Researcher: The target is an ATP cone domain-containing protein from an unclassified Sphingobacterium: MLVKKYSGELVPFNSDSLRHSLTRSGANNEQVEKVYTQIKEKLFDGISTRELYQLAFEALKSQRNSFAARYSLKKHFVN

The starting design is an 80-residue minibinder: SEEEEEEEEEEEIEELMRKIMAAGEKVIRSEDSNPKAFKKFLKKSRKFKKKIKKLMTPEQYEEYKSLFQFFELIVELNLQ

A model of the two together, with the target as the first chain:
């Protein structure tokens, strides 16, 4: 798969790198497939690095917000 | 107070995320390879990961770290 840099240059990108990164985290298969599927559905040949960057950043925000909600509940019960 | 402490931590994390977003965008929007901007991005990323690690369980952090590593790889593509 090719991604497009801001300059317009096309560079090869292996979408399996996303799956491998998630698997190395120790995430279970359901979590890996969920995140991978959400991003893969928006991937297309020639997608810009900026678009990939925004997709990944949105995923990071969503995952952090989910963990922050759980952290707040945990803190209240522990105290 | 616990509510004030939580709000300050949330604001600090959100601000650092905004700074990381801006730092990565600078690398991505460079027409030429910009390894200096990438080094600054990685430095901010390391600081953020240290802070967020304290706010997550070890399992949550490993999931988050993996997604963050992919995010860093996307930024690194602009050095090729």
């Amino acid at each position: 798969m090719l991604v497009k840099k801001y300059s317009g240059e096309l560079v090869p990108f292996n979408s399996d790198s996303l799956r491998h990164s998630l698997t190395r985290s120790g995430a279970n298969n359901e979590q890996v497939e969920k995140v991978y599927t959400q991003i893969k559905e928006k991937l297309f040949d020639g997608i810009s690095t900026r678009e990939l960057y925004q997709l990944a950043f949105e995923a990071l925000k969503s995952q952090r917000n989910s963990f922050a909600a759980r952290y707040s509940l945990k803190k209240h019960f522990v105290n | 107070s616990e509510e004030e402490e939580e709000e300050e931590e949330e604001e600090e994390i959100e601000e650092l995320m905004r700074k990381i977003m801006a730092a990565g965008e600078k690398v991505i929007r460079s027409e030429d390879s910009n390894p200096k901007a990438f080094k600054k991005f990685l430095k901010k990323s390391r600081k953020f990961k240290k802070k967020i690690k304290k706010l997550m369980t070890p399992e949550q952090y490993e999931e988050y770290k993996s997604l963050f590593q992919f995010f860093e790889l996307i930024v690194e593509l602009n050095l090729q």

Where does it sit?

Modeller: Its first and third helices cover a hydrophobic patch around target Tyr53, Phe57 and Leu60, and its tail reaches target Lys5. All structures and outcomes here are computed, with no experimental check.

Researcher: Tell me what E2R, M17V, E25D and Y64K together do to predicted affinity.

Modeller: They lower it sharply, leaving no reliable pose. Binder Met17 lies against target Phe57, Glu25 pairs with target Arg50, and Tyr64 covers target Leu60 and Phe67. Shortening the first two and putting lysine near target Arg64 could each hurt.

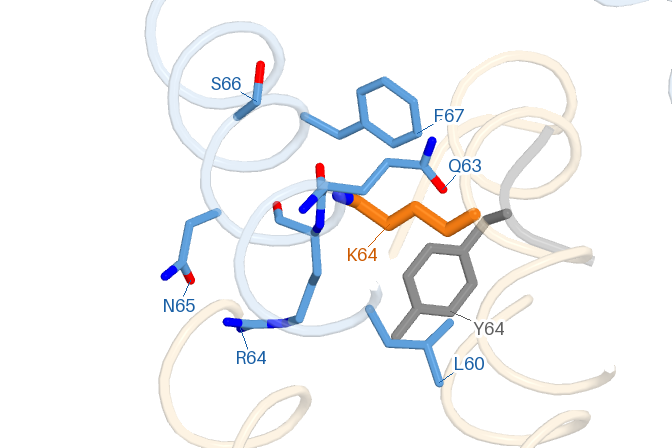
Y64K laid onto the earlier pose near target Leu60, Arg64 and Phe67, with the old side chain gray, the new orange and target residues blue. These views use one predicted model apiece and draw its polar contacts as dashes; the discussion ignores those that don't recur across predictions.

Researcher: Is the predicted effect of R29E with E62I positive, negative or null?

Modeller: Null. Binder Glu29 replaces a like-charge encounter with target Arg50 by a salt bridge, and Ile62 meets target Ala27. Both look favorable, but Met56 leaves target Phe67, perhaps offsetting them. The start remains the running best.

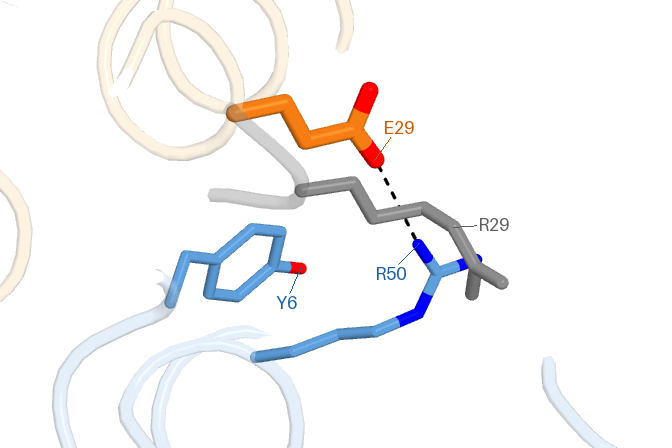
R29E beside target Tyr6 and Arg50.

Researcher: Is the L67N, F70L variant predicted to be stronger or weaker than the running best?

Modeller: Weaker, and its placement is uncertain. Binder Leu67 rests on target Ala59 and Leu60, and Phe70 on target Leu18 and Ala56. A polar amide and a smaller side chain probably cover that greasy surface less well.

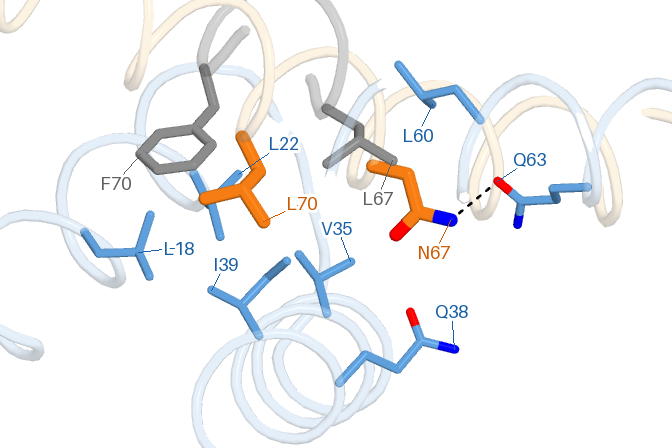
F70L and L67N near target Leu18, Leu22 and Leu60.

Researcher: Is predicted binding worse after M21F?

Modeller: No, about the same. Binder Phe21 keeps methionine's packing against target Tyr53 and Phe57 and the backbone hydrogen bond to Tyr53, so the ring seems to do the same job.

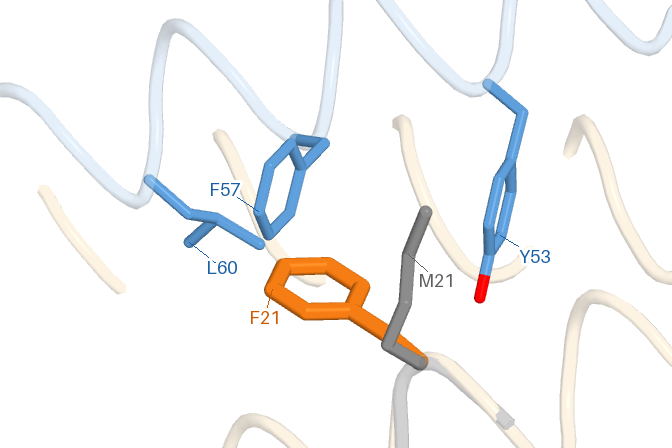
M21F by target Tyr53 and Phe57, with the old binder laid onto the new pose.

Researcher: How does E63H stack up on predicted binding?

Modeller: Roughly level. Binder Glu63 only grazes the target, and histidine settles against target Gln31 without evident benefit. We still have the starting design.

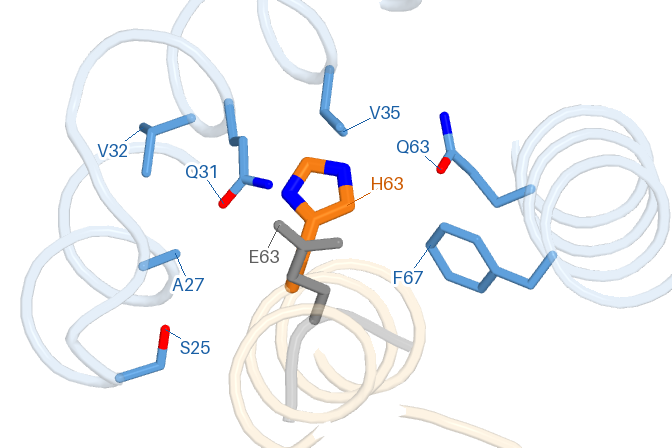
E63H near target Ala27, Gln31 and Phe67.

Researcher: What do D32E, E62I, L67V and Q69E do to predicted affinity?

Modeller: They raise it, giving a new running best in a shifted pose. Binder Glu69 turns a glancing contact into a salt bridge with target Arg24, Ile62 meets target Gly26, and Val67 lies against target Leu60 and Arg64. Glu32 has no steady partner. Binder Ser33 and Phe38 also reach target Tyr6. The charge pairing is a plausible contributor, but no mutation is isolated.

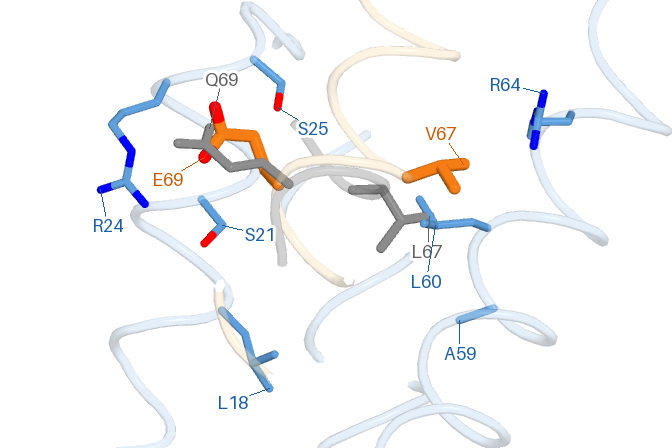
L67V and Q69E with target Ser21, Arg24, Leu60 and Arg64.

Researcher: Are E10Q, E14Q, F38M and I62Y together positive, negative or null in the prediction?

Modeller: Strongly negative. Binder Gln10 finds target Tyr71, but position 14 leaves target Lys74, Met38 only brushes target Tyr6, and Tyr62 loses isoleucine's contact with target Gly26. The pose moves and binder Phe70 loses target Leu22 and Leu60, suggesting a poorer hydrophobic fit.

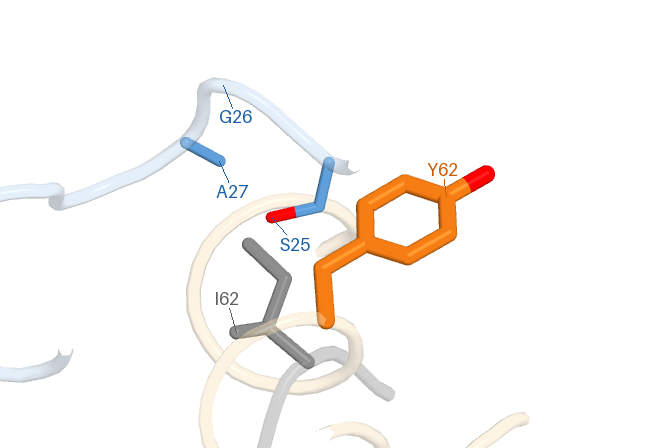
I62Y beside target Ser25, Gly26 and Ala27.

Researcher: Is S33P with Q80T expected to be stronger or weaker?

Modeller: Weaker. Binder Thr80 keeps the backbone hydrogen bond to target Lys5, but Pro33 gives up serine's contact with target Tyr6, and Phe38 loses it too. Proline may reshape the binder's loop, though both mutations arrive together.

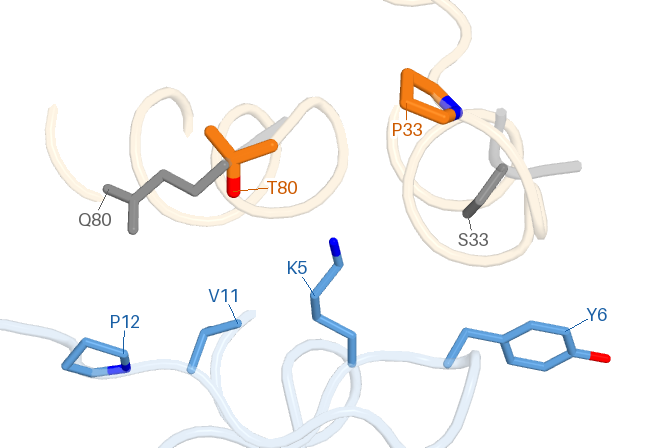
Q80T and S33P near target Lys5 and Tyr6.

Researcher: Is predicted binding worse after E10D, V67L, I74V and Q80N?

Modeller: Yes, much worse. Binder Asp10 gains a salt bridge to target Arg64 and Leu67 regains target Ala59. However, the shorter Val74 loses target Thr49, and Asn80 loses the backbone bond to target Lys5. The shifted pose also drops contacts with target Tyr6, so loosening at that end may be the cost.

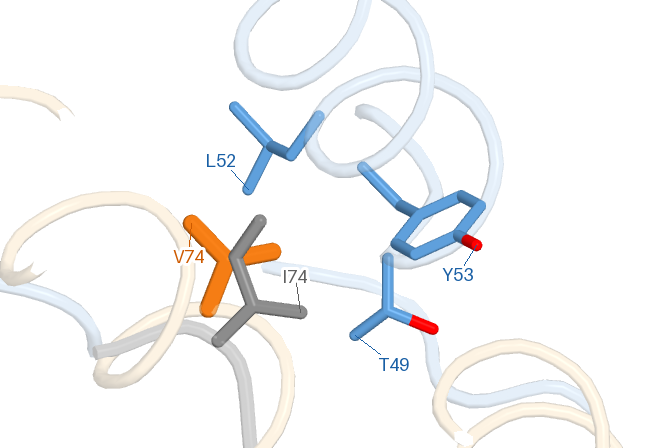
I74V against target Thr49, Leu52 and Tyr53.

Researcher: How does E59Q with K65A compare in predicted binding?

Modeller: Far ahead, and it becomes the running best. Binder position 59 has no steady contact either way. Ala65 gives up lysine's hydrogen bond to the backbone of target Arg24 but stays against target Ser25, while binder Glu69 now packs against Arg24 as well. Removing a long, positive side chain beside that arginine may help, though E59Q could share the credit.

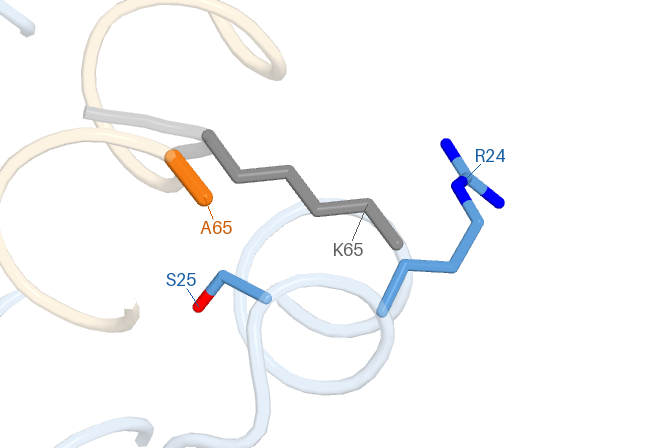
K65A beside target Arg24 and Ser25.

Researcher: Tell me what E10D, E25D, Q60E and Y61F do to predicted affinity.

Modeller: They lower it greatly. Binder Glu60 gains a salt bridge to target Arg70, but the shorter aspartates lose packing, at position 10 with target Lys74 and at 25 with target Tyr53. Phe61 has no steady partner. The pose shifts, and the new bridge apparently cannot compensate.

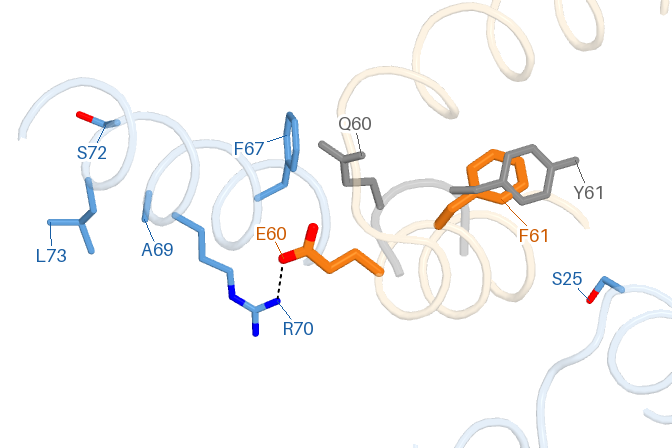
Q60E and Y61F near target Ser25 and Arg70.

Researcher: What is the predicted effect of E14M, Y64Q, E69I and I74V?

Modeller: Very negative, with no dependable pose. Binder positions 14 and 64 have no steady contacts in the running best. Isoleucine at 69 cannot form the salt bridge to target Arg24, and valine trims Ile74 where it meets target Thr49, Leu52 and Tyr53. Those two are the likelier causes.

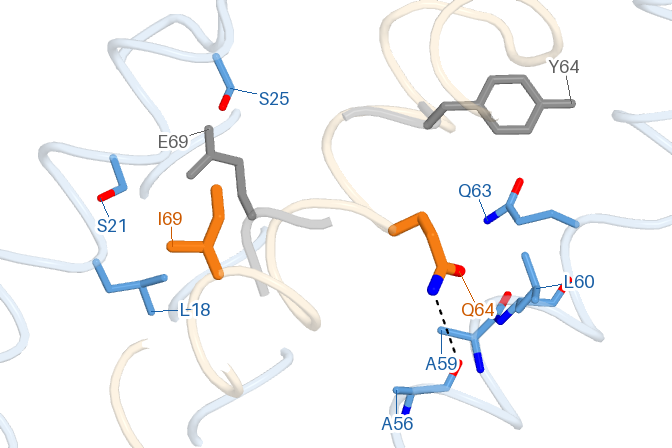
E69I and Y64Q near target Ser21, Ser25 and Leu60.

Researcher: Is M21I with N78D predicted to be stronger or weaker?

Modeller: Weaker. Binder Ile21 extends its contacts beyond target Phe57 to Leu60, Lys61 and Arg64. Asp78 keeps asparagine's hydrogen bonds to target Tyr6 and Thr49 and adds one to Tyr53, but loses the bond to Lys5 and the packing on Tyr6. Binder Glu25 and Ile28 slip off target Tyr53, which may outweigh the gains.

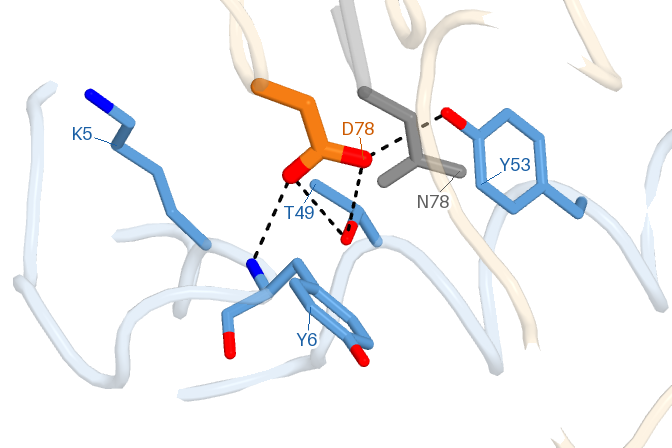
N78D among target Lys5, Tyr6, Thr49 and Tyr53.

Researcher: Do E3D and Y61N make predicted binding worse?

Modeller: Yes, far worse. Binder position 3 has no steady contact, and Tyr61 only skims target Ser25, so direct contacts explain little. The pose shifts, and the tyrosine may support the binder's own fold.

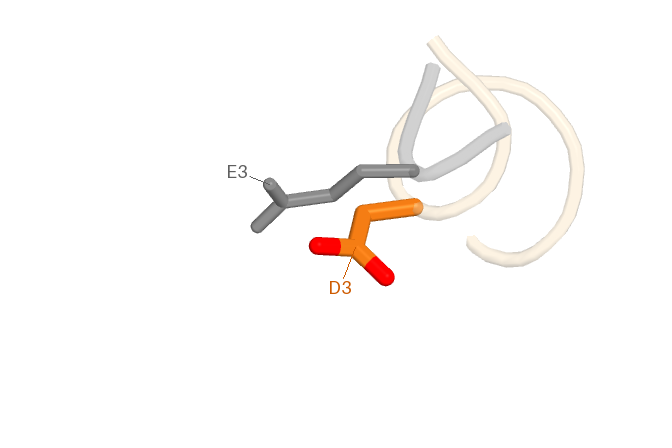
E3D with the old binder laid onto the new pose, and no target residue near enough to draw.

Researcher: How does E63I stack up in the prediction?

Modeller: Far behind. Binder Glu63 lies against target Arg64, whereas isoleucine meets target Gln31, and the shifted binder loses contacts with target Tyr6 and Ser25. Histidine was tolerated in the starting design, so charge may not be essential, but a branched hydrophobe seems unsuited to this pose.

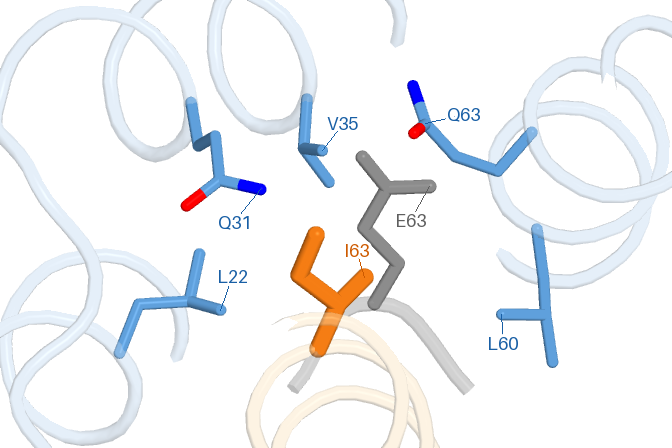
E63I near target Leu22, Gln31 and Val35, with the old binder laid onto the new pose.

Researcher: What does F71M do to predicted affinity?

Modeller: It raises it, and this is the new running best. Binder Met71 packs against target Tyr53 as phenylalanine did. Elsewhere, binder Glu63 gains target Ala69 and Leu73 loses target Phe13. A flexible side chain may fit the tyrosine more easily, though the contacts don't settle why.

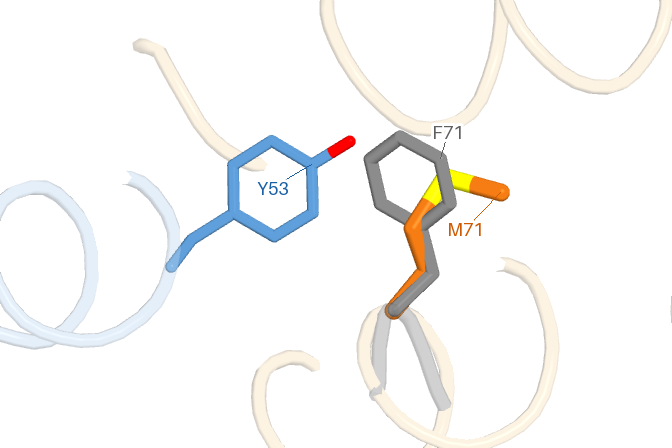
F71M against target Tyr53.

Researcher: Is N78P with L79S positive, negative or null for predicted affinity?

Modeller: Heavily negative, and no pose can be trusted. Binder Asn78 hydrogen-bonds to target Thr49 and the backbone of Tyr6, while Leu79 hardly reaches target Lys5. Proline removes that amide and probably disrupts the end of the helix.

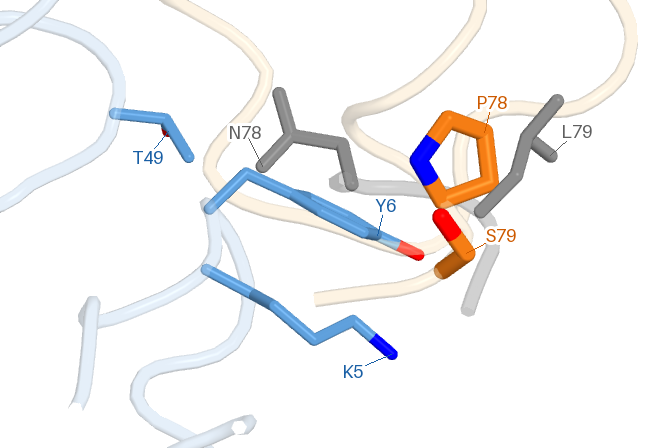
N78P and L79S laid onto the earlier pose by target Lys5, Tyr6 and Thr49.

Researcher: Is the N34F, F70Y, L73F, L77E variant expected to be stronger or weaker?

Modeller: Much weaker. Binder Phe34 gains packing around target Tyr53, and Phe73 adds target Ser21. But Tyr70 loses target Ser21, Leu22 and Leu60, and Glu77 gives up leucine's contacts with target Val3 and Phe13. Polar groups at these two hydrophobic spots are a likely problem.

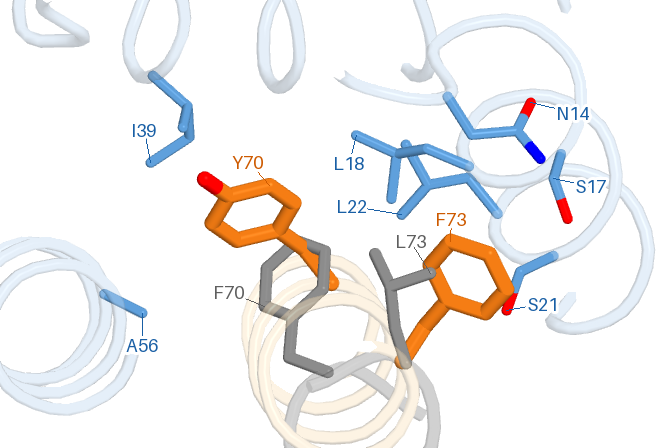
F70Y and L73F near target Ser17, Leu18, Leu22 and Ile39.

Researcher: Is predicted binding worse after E25A, S33M, E63F and F70W?

Modeller: Yes, by a wide margin. Binder Ala25 loses the hydrogen bond to target Tyr53, and Met33 leaves target Tyr6. Phe63 trades a bond to the backbone of target Ala69 for packing on target Leu22 and Val35, both of which position 70 gives up as tryptophan moves toward target Phe13 and Ser17. The larger ring may not fit the same way.

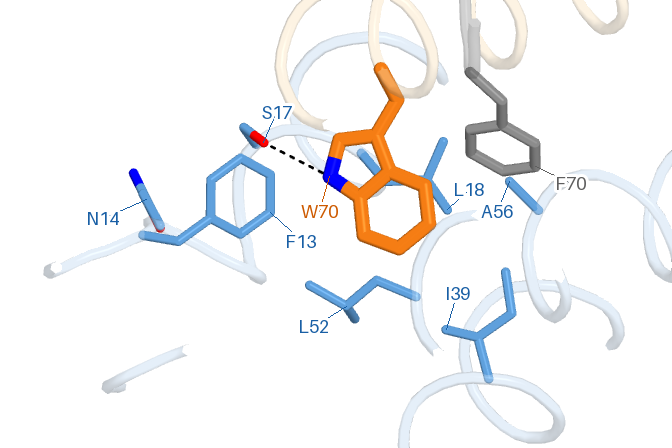
F70W among target Phe13, Ser17, Leu18 and Leu52.

Researcher: Which design is best overall, and what does this target want?

Modeller: The one carrying D32E, E59Q, E62I, K65A, L67V, Q69E and F71M, predicted to bind far better than the start, with a confidently modelled interface: SEEEEEEEEEEEIEELMRKIMAAGEKVIRSEESNPKAFKKFLKKSRKFKKKIKKLMTPQQYIEYASVFEFMELIVELNLQ

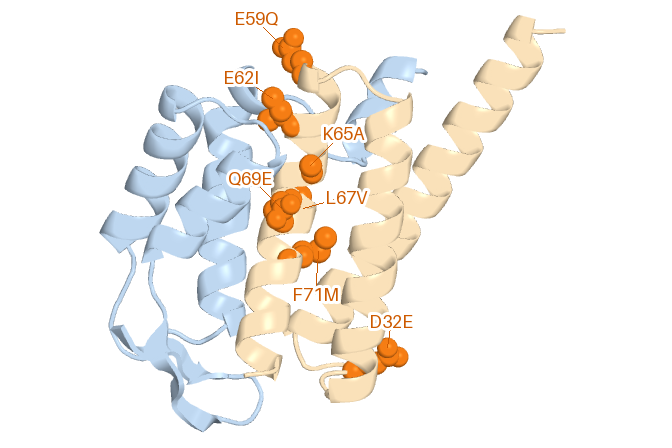
The final complex, with the target pale blue, the binder pale orange and side chains that differ from the start as orange spheres.

Modeller: The predictions favor an interface carried by the binder's third helix. Phe70 fills a pocket lined by target Leu18, Leu22, Val35, Ile39, Ala56 and Leu60. Binder Leu73, Ile74 and Leu77 continue the hydrophobic stripe toward target Phe13, and methionine beats phenylalanine at 71, against target Tyr53.

Around that core, they favor binder Glu69 paired with target Arg24, a small residue at 65, and Ile62 on the target's Gly26 loop. Binder Glu25 bonds to target Tyr53, Asn78 and Gln80 hold target Thr49, Tyr6 and Lys5, and Ser33 and Phe38 rest against target Tyr6.

They disfavor replacing binder Phe70, shortening 25 or 74, a charge at 77, isoleucine at 63, and proline at 33 or 78. Apart from the isoleucine, those warnings come from combined mutations and are tentative. A new salt bridge is no guarantee of better predicted binding, especially when existing packing is lost.